# Designing a minibinder against the ATP synthase epsilon chain

The target is the epsilon chain of ATP synthase from Eubacteriales, a small subunit of the enzyme's central stalk. Its binding site spans a group of strands and loops together with a helix. We begin with a helical minibinder of 90 residues.

Target sequence: MNMAELKSNQFNLVIISPERKFYNAPVERVTFRTTEGDLGVLKGHIPLTVGLSSGHCKIQIDANTTHIGVIHGGFAEIQPDQVTILVDAAEWPDEIDVERAKRRMRKAEEIISSPTSGDLAIKRARYSMLKQMARIEVSSMKEGSSYRGEFLADEES

Starting binder: SREEDLEELLRFIRSLSPEEKSEFLRELRAARNITEFRIVAMEMLIIFASSLIEVDPEREEEANEIVRAMQRVLASDDIEDMREIIEALE

Predicted structure:
């Protein structure tokens, strides 16, 4: 079902994790990382389901307003008037603890490089490393991008 | 449908090696609440499904279908689905 007041160039974007509904509003564009690279979605996109990688998620509300978050593994269901993104976690830049992400990344590196690590431990460490790298990337966009404060003011109100 | 999603997920879980099932079950048992359970389950299943692509890139669609099924099942409030996941690991 469409919202009653979608503009002609808008679609509904829903992003959900096990912890919360991270986003739920009309947008003009959403861009996210798939397993094969970044995908940008506009209204009217043909139906598609894609797997996600950890990475930034750009949410363009209108020509002047874009929010950036980080999303982690999952998938997107794309329909002409709605995109539903189901992820294992999603975070805004202000929610990212950069020092914790760095510590987790170093821990993962130690596991990956250890000759005694089992195959599953290495796979889990690689996944953790990707999540932490994505967190760090998005946090530095907050510091070095036009999305600082003014453009990331989707603070729940 | 959610029932089809659950069946797909359980089939994948049953196909895991004994070592994978044992580690998965250990991590789920360490979860302190349903939210932690859902997070752990989602992480572990993404890791296992990603391994399908790593070994055979032509299985990417299969892995995506498994992850989609898992996320929809784990997002539900149906505790019986969670119990069935545990049973499939045992």
């Amino acid at each position: 079902m469409n919202m009653a007041e979608l503009k002609s160039n808008q679609f509904n974007l829903v992003i959900i994790s096990p912890e919360r509904k991270f986003y739920n509003a009309p947008v003009e564009r959403v861009t996210f990382r798939t397993t094969e690279g970044d995908l940008g979605v506009l209204k009217g996109h043909i139906p598609l389901t894609v797997g996600l990688s950890s990475g930034h998620c750009k949410i363009q509300i209108d020509a002047n307003t874009t929010h950036i978050g980080v999303i982690h593994g999952g998938f997107a269901e794309i329909q002409p008037d709605q995109v539903t993104i189901l992820v294992d976690a999603a975070e805004w830049p202000d929610e990212i603890d950069v020092e914790r992400a760095k510590r987790r990344m170093r821990k993962a590196e130690e596991i990956i490089s250890s000759p005694t690590s089992g195959d599953l431990a290495i796979k889990r460490a690689r996944y953790s490393m990707l999540k932490q790298m994505a967190r760090i990337e998005v946090s530095s966009m907050k510091e070095g991008s036009s999305y600082r404060g003014e453009f990331l003011a989707d603070e729940e109100s | 449908s959610r029932e089809e999603d659950l069946e797909e997920l359980l089939r994948f879980i049953r196909s895991l090696s004994p070592e994978e099932k044992s580690e998965f079950l250990r991590e789920l048992r360490a979860a302190r609440n349903i939210t932690e359970f859902r997070i752990v389950a989602m992480e572990m299943l993404i890791i296992f499904a990603s391994s399908l692509i790593e070994v055979d890139p032509e299985r990417e669609e299969e892995a995506n279908e498994i992850v989609r099924a898992m996320q929809r099942v784990l997002a539900s409030d149906d505790i019986e689905d969670m119990r069935e996941i545990i049973e499939a690991l045992e």

Every structure and outcome here is computed, and none is measured in a laboratory.

At the start, the binder's third helix runs from the target's P18 and D88 to its helical residues K123, R124 and Y127. The second helix meets the target's L120 and R124, and the fourth meets F75 and L86. Each variant is compared with its parent, the best design so far, and every replacement is in the binder.

## I47R and E54D

The binder's I47 rests against the target's K123, R124 and Y127, while E54 forms a salt bridge with the target's R126. Do I47R and E54D improve predicted recognition?

Result: No, predicted recognition is far worse, and the parent stays. The variant cannot be placed reliably. Arginine may be repelled by this basic helix, and the shorter aspartate may not reach R126.

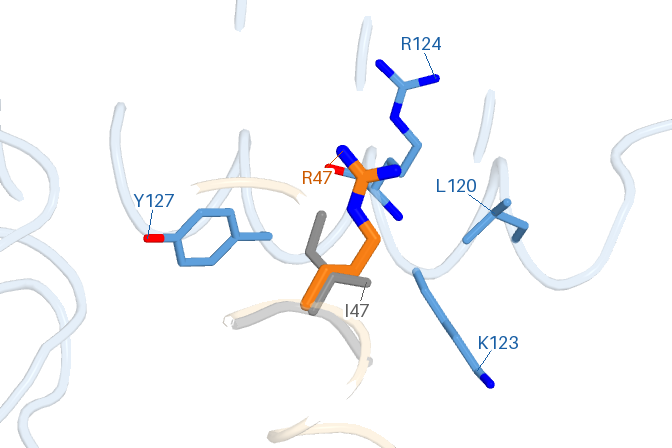
I47R, overlaid on the parent's pose near the target's L120, K123, R124 and Y127, with the old side chain gray, the new one orange and target residues blue. In every panel, a dashed line is a polar contact in that particular model; the text follows the consensus of the predictions, so the two can differ.

## R38F and R68V

The binder's R38 grazes the target's P18, and R68 lies against the target's F75. Do R38F and R68V hurt or help modelled binding?

Result: They hurt it badly, and both are dropped. No dependable arrangement emerges. Valine may be too short to cover F75, though losing R38 could matter as much.

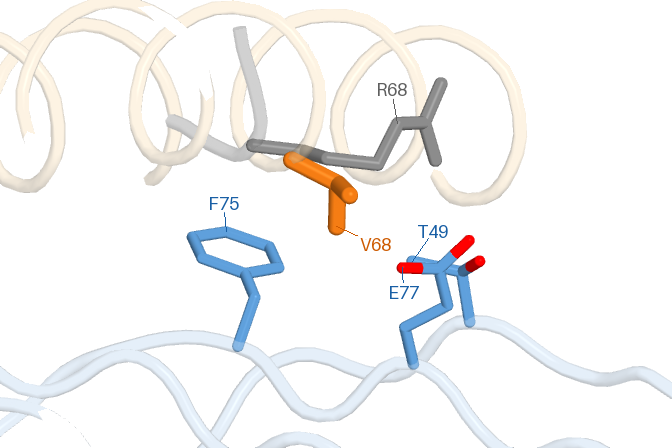
R68V with the target's T49, F75 and E77.

## I47Y and R68W

The binder's I47 sits on the target's K123, R124 and Y127, and R68 on its F75. Is the I47Y and R68W variant predicted to be better, worse or the same?

Result: Worse, so the parent stands. The binding mode is uncertain. Large, rigid rings may fit poorly where isoleucine and a flexible arginine sit, but their effects cannot be separated.

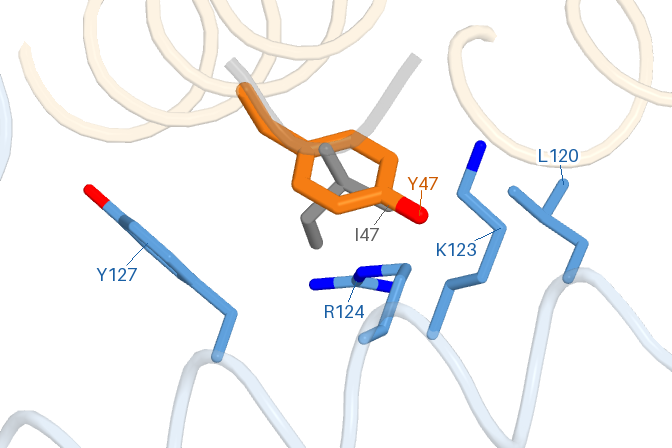
I47Y with the target's L120, K123, R124 and Y127.

## E27D and E43R

The binder's E27 pairs with the target's R124. E43 touches the target's Y127 and pairs with its K131, close to the like charge of D88. What happens to predicted binding with E27D and E43R?

Result: It gets much weaker, and neither is kept. The complex has no trustworthy placement. Shortening one acid and reversing the other's charge probably spoils the match with the basic helix.

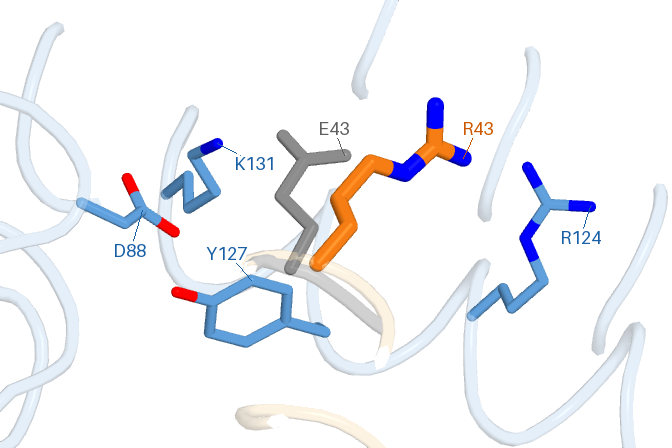
E43R, overlaid on the parent's pose, with the target's D88, R124, Y127 and K131.

## E84A

The binder's E84, in the fifth helix, makes no lasting contact with the target. Should we expect E84A to leave binding intact or change it?

Result: The prediction changes greatly for the worse, and E84 stays. The binder's position becomes uncertain, which the contacts do not explain.

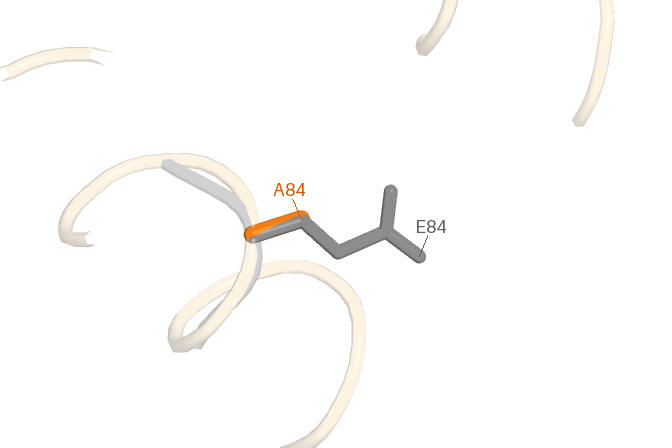
E84A, overlaid on the parent's pose, with no target residue near enough to draw.

## N64P and M70Q

In the binder's fourth helix, N64 brushes the target's G51, and M70 has no consistent partner. Do N64P and M70Q confer better predicted recognition?

Result: Yes, predicted recognition improves, and this variant becomes the parent. The binder shifts, with P64 skimming the target's T49 and Q70 lying against its F75. The binder's R38 and L74 now press on the target's P18, and M42 reaches its V87. E27 loses its packing on the target's R124, R68 leaves F75, and E60 loses a hydrogen bond to the target's T35. The new seating may explain the gain, although neither replacement can claim it alone.

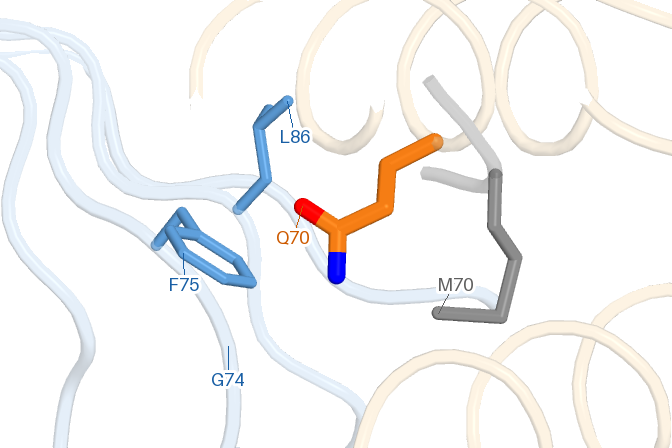
M70Q with the target's G74, F75 and L86.

## E23V

The binder's E23, in the second helix, leans on the target's L120. Does E23V hurt or help computed binding?

Result: It helps, and V23 is carried forward. Valine touches the same leucine, and a compact, nonpolar side chain probably suits that greasy surface better than a charged one.

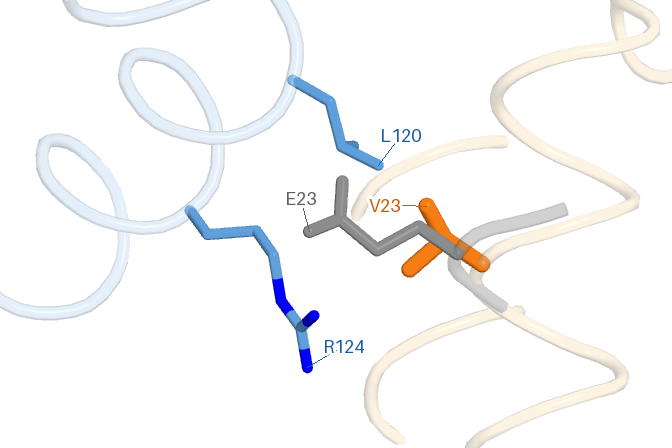
E23V with the target's L120 and R124.

## E43K

In the present parent, the binder's E43 forms a salt bridge with the target's R124. Is the E43K variant modelled as better, worse or the same?

Result: Far worse, so E43 remains. No convincing complex forms in the prediction. Lysine likely turns attraction into repulsion, which also fits the earlier variant containing E43R.

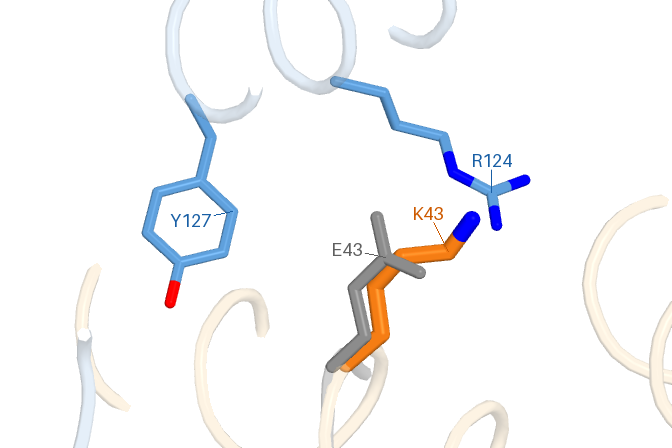
E43K, overlaid on the parent's pose, with the target's R124 and Y127.

## M42N and I46N

The binder's M42 covers the target's P18, V87 and D88, while I46 covers its G73, G74, D88 and Y127. What becomes of predicted binding with M42N and I46N?

Result: It weakens sharply, and both are discarded. The binder moves, N42 has no stable contact, and N46 hydrogen-bonds to the target's Y127. The binder's T35 and R38 also let go of the target's E19 and P18. The new hydrogen bond apparently cannot repay so much lost packing.

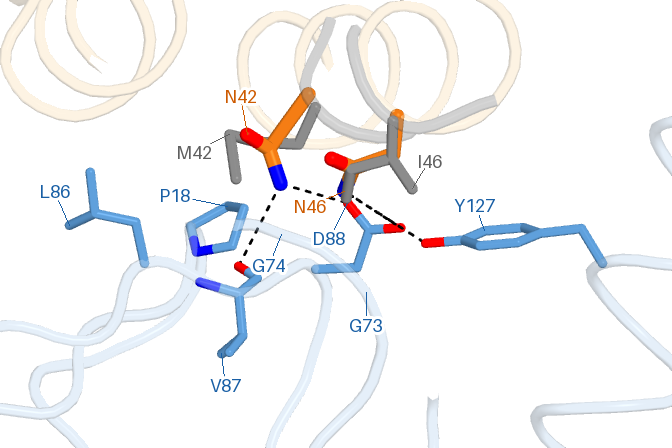
M42N and I46N with the target's P18, G73, G74, L86, V87, D88 and Y127.

## A63I and Q71K

The binder's A63 only just reaches the target's F75. Q71 hydrogen-bonds to the target's E77 and rests on its L86. Should we expect A63I and Q71K to preserve binding or alter it?

Result: The prediction changes for the better, and both enter the parent. I63 fits against F75, while K71 makes a salt bridge with E77 and still touches L86. The binder's V67 also meets E77. Fuller coverage of the ring and the charge pair may both contribute.

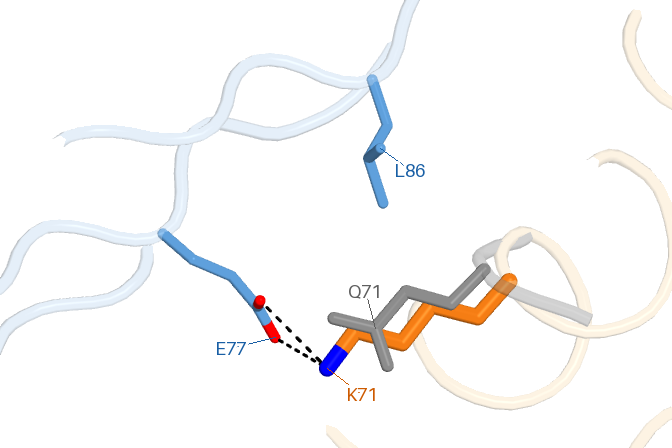
Q71K with the target's E77 and L86.

## M42K and I46H

The binder's M42 still lies on the target's P18, V87 and D88, and I46 on its G73, G74, D88 and Y127. Do M42K and I46H improve modelled recognition?

Result: No, it worsens, and the parent is retained. K42 keeps methionine's partners, adds the target's L86 and forms a salt bridge with D88. H46 keeps most of its packing and hydrogen-bonds to the G74 backbone, while the binder's V67 leaves the target's E77. Burying polar groups may cost more than these bonds return, in line with the asparagine variant.

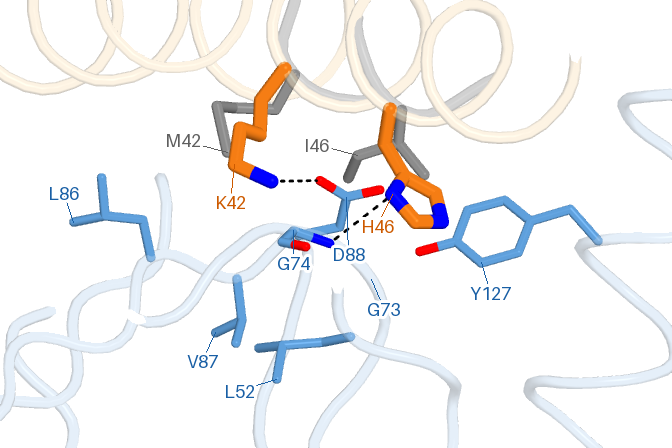
M42K and I46H with the target's L52, G73, G74, L86, V87, D88 and Y127.

## V23M and K71Q

The binder's V23 touches the target's L120, and K71 pairs with its E77 while resting on L86. Do V23M and K71Q hurt or help predicted binding?

Result: They hurt, and neither is adopted. M23 still meets L120 and Q71 still meets L86, but the salt bridge to E77 becomes a hydrogen bond. The lost charge pairing is a plausible cause, as is methionine's extra length.

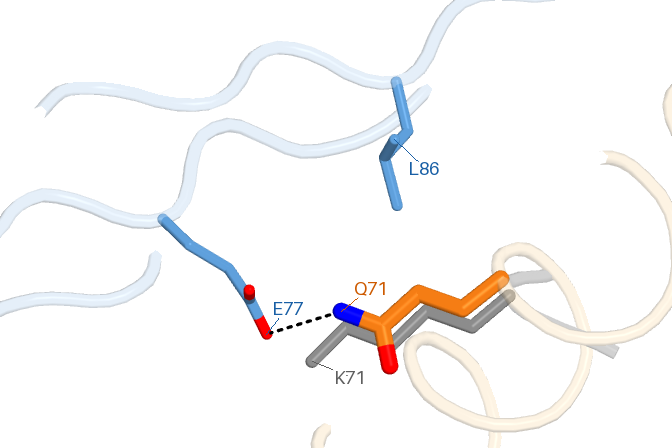
K71Q with the target's E77 and L86.

## V23F

The binder's V23 sits against the target's L120. Is the V23F variant computed to be better, worse or the same?

Result: Worse, so valine stays. F23 spreads over the target's L120 and R124, and the binder's S51 gains a hydrogen bond to the target's K123. However, the binder's E27 loses its salt bridge with R124, suggesting that the ring crowds that pair.

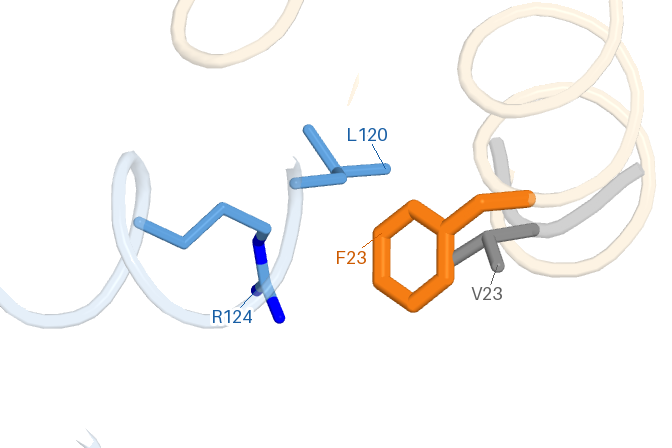
V23F with the target's L120 and R124.

## V23M and D81A

The binder's V23 contacts the target's L120, whereas D81, in the fifth helix, has no regular target partner. What happens to modelled binding with V23M and D81A?

Result: It becomes much weaker, and the parent is unchanged. The docking is unreliable. The other variant with M23 does hold a pose, which casts suspicion on D81A, but the contacts offer no mechanism.

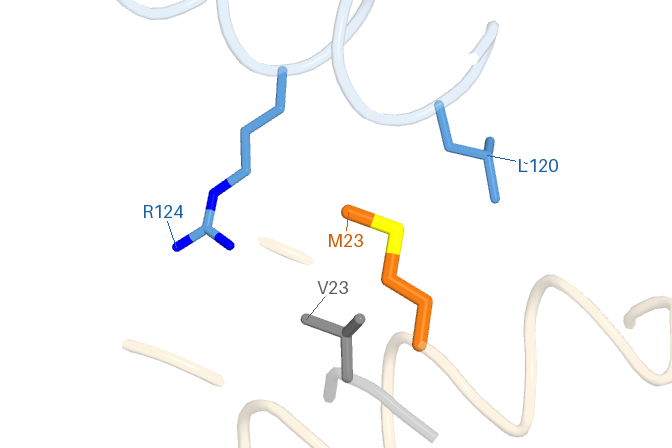
V23M with the target's L120 and R124.

## F48L

The binder's F48 touches the target's L120 in the starting design but has no persistent contact in this parent. Should we expect F48L to leave binding intact or change it?

Result: Predicted binding is about the same, and the parent keeps F48. Leucine also stays clear of the target, so the swap probably has little to disturb.

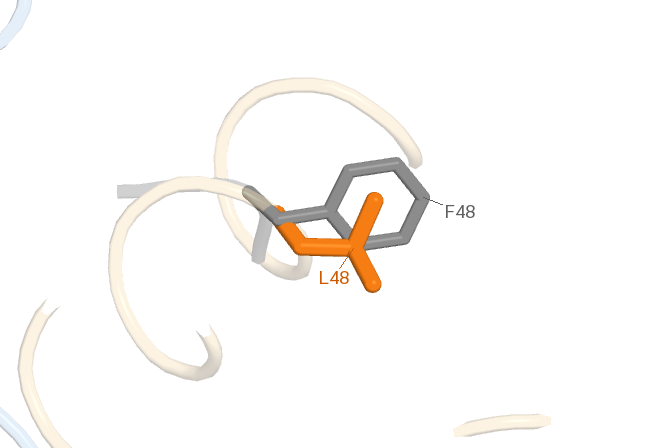
F48L, with no target residue near enough to draw.

## V67I and Q70M

The binder's V67 touches the target's F75 and E77, and Q70 also lies on F75. Do V67I and Q70M confer better predicted recognition?

Result: Yes, it improves, and both are kept. I67 and M70 press on F75, though I67 does not reach E77, and the binder's S51 gains a hydrogen bond to the target's K123. A more hydrophobic surround likely suits the ring. Methionine's return also hints that glutamine is not essential to the shifted pose.

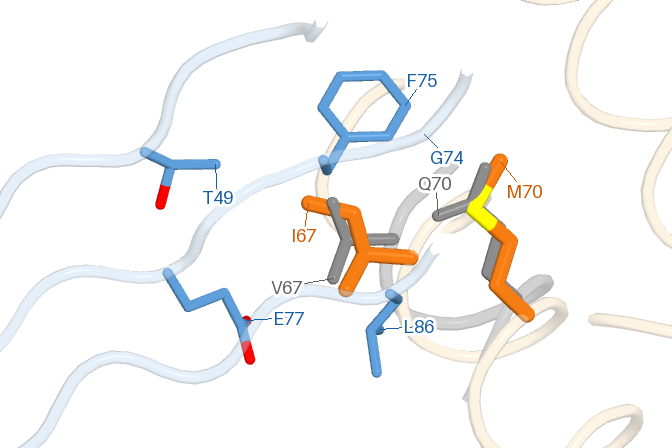
V67I and Q70M with the target's T49, G74, F75, E77 and L86.

## The final design

This last variant is the best overall, predicted to be far better than the start and to have a confidently modelled interface. It carries E23V, A63I, N64P, V67I and Q71K, with position 70 back at methionine.

Final binder: SREEDLEELLRFIRSLSPEEKSVFLRELRAARNITEFRIVAMEMLIIFASSLIEVDPEREEEIPEIIRAMKRVLASDDIEDMREIIEALE

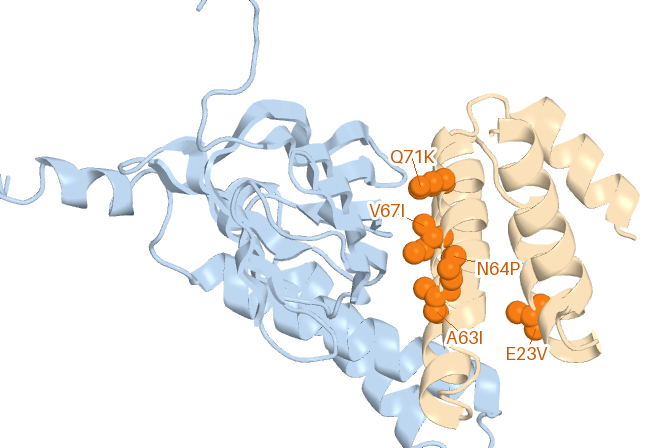
The whole final complex, with the target pale blue, the binder pale orange and the side chains that differ from the start as orange spheres.

## What this target wants

The predictions favor a nonpolar center. The binder's M42 and I46 cover the area around the target's D88, and I47 lies on its helix. The binder's A49, I63, I67 and M70 surround the target's F75, while R38, I39 and L74 enclose its P18. Against the target's L120, a small hydrophobic residue at binder position 23 fares best.

They also favor complementary charges: glutamates at binder positions 27 and 43 for the target's R124, and lysine at 71 for its E77. Much of this evidence comes from paired replacements, so individual contributions remain uncertain.

The predictions argue against positive charge at 43, a bulky ring at 23, and polar replacements at 42 and 46, even ones that make new bonds. Variants with arginine or tyrosine at 47 also fare poorly, as do those that replace the fifth helix's D81 or E84 with alanine, although neither acid steadily touches the target.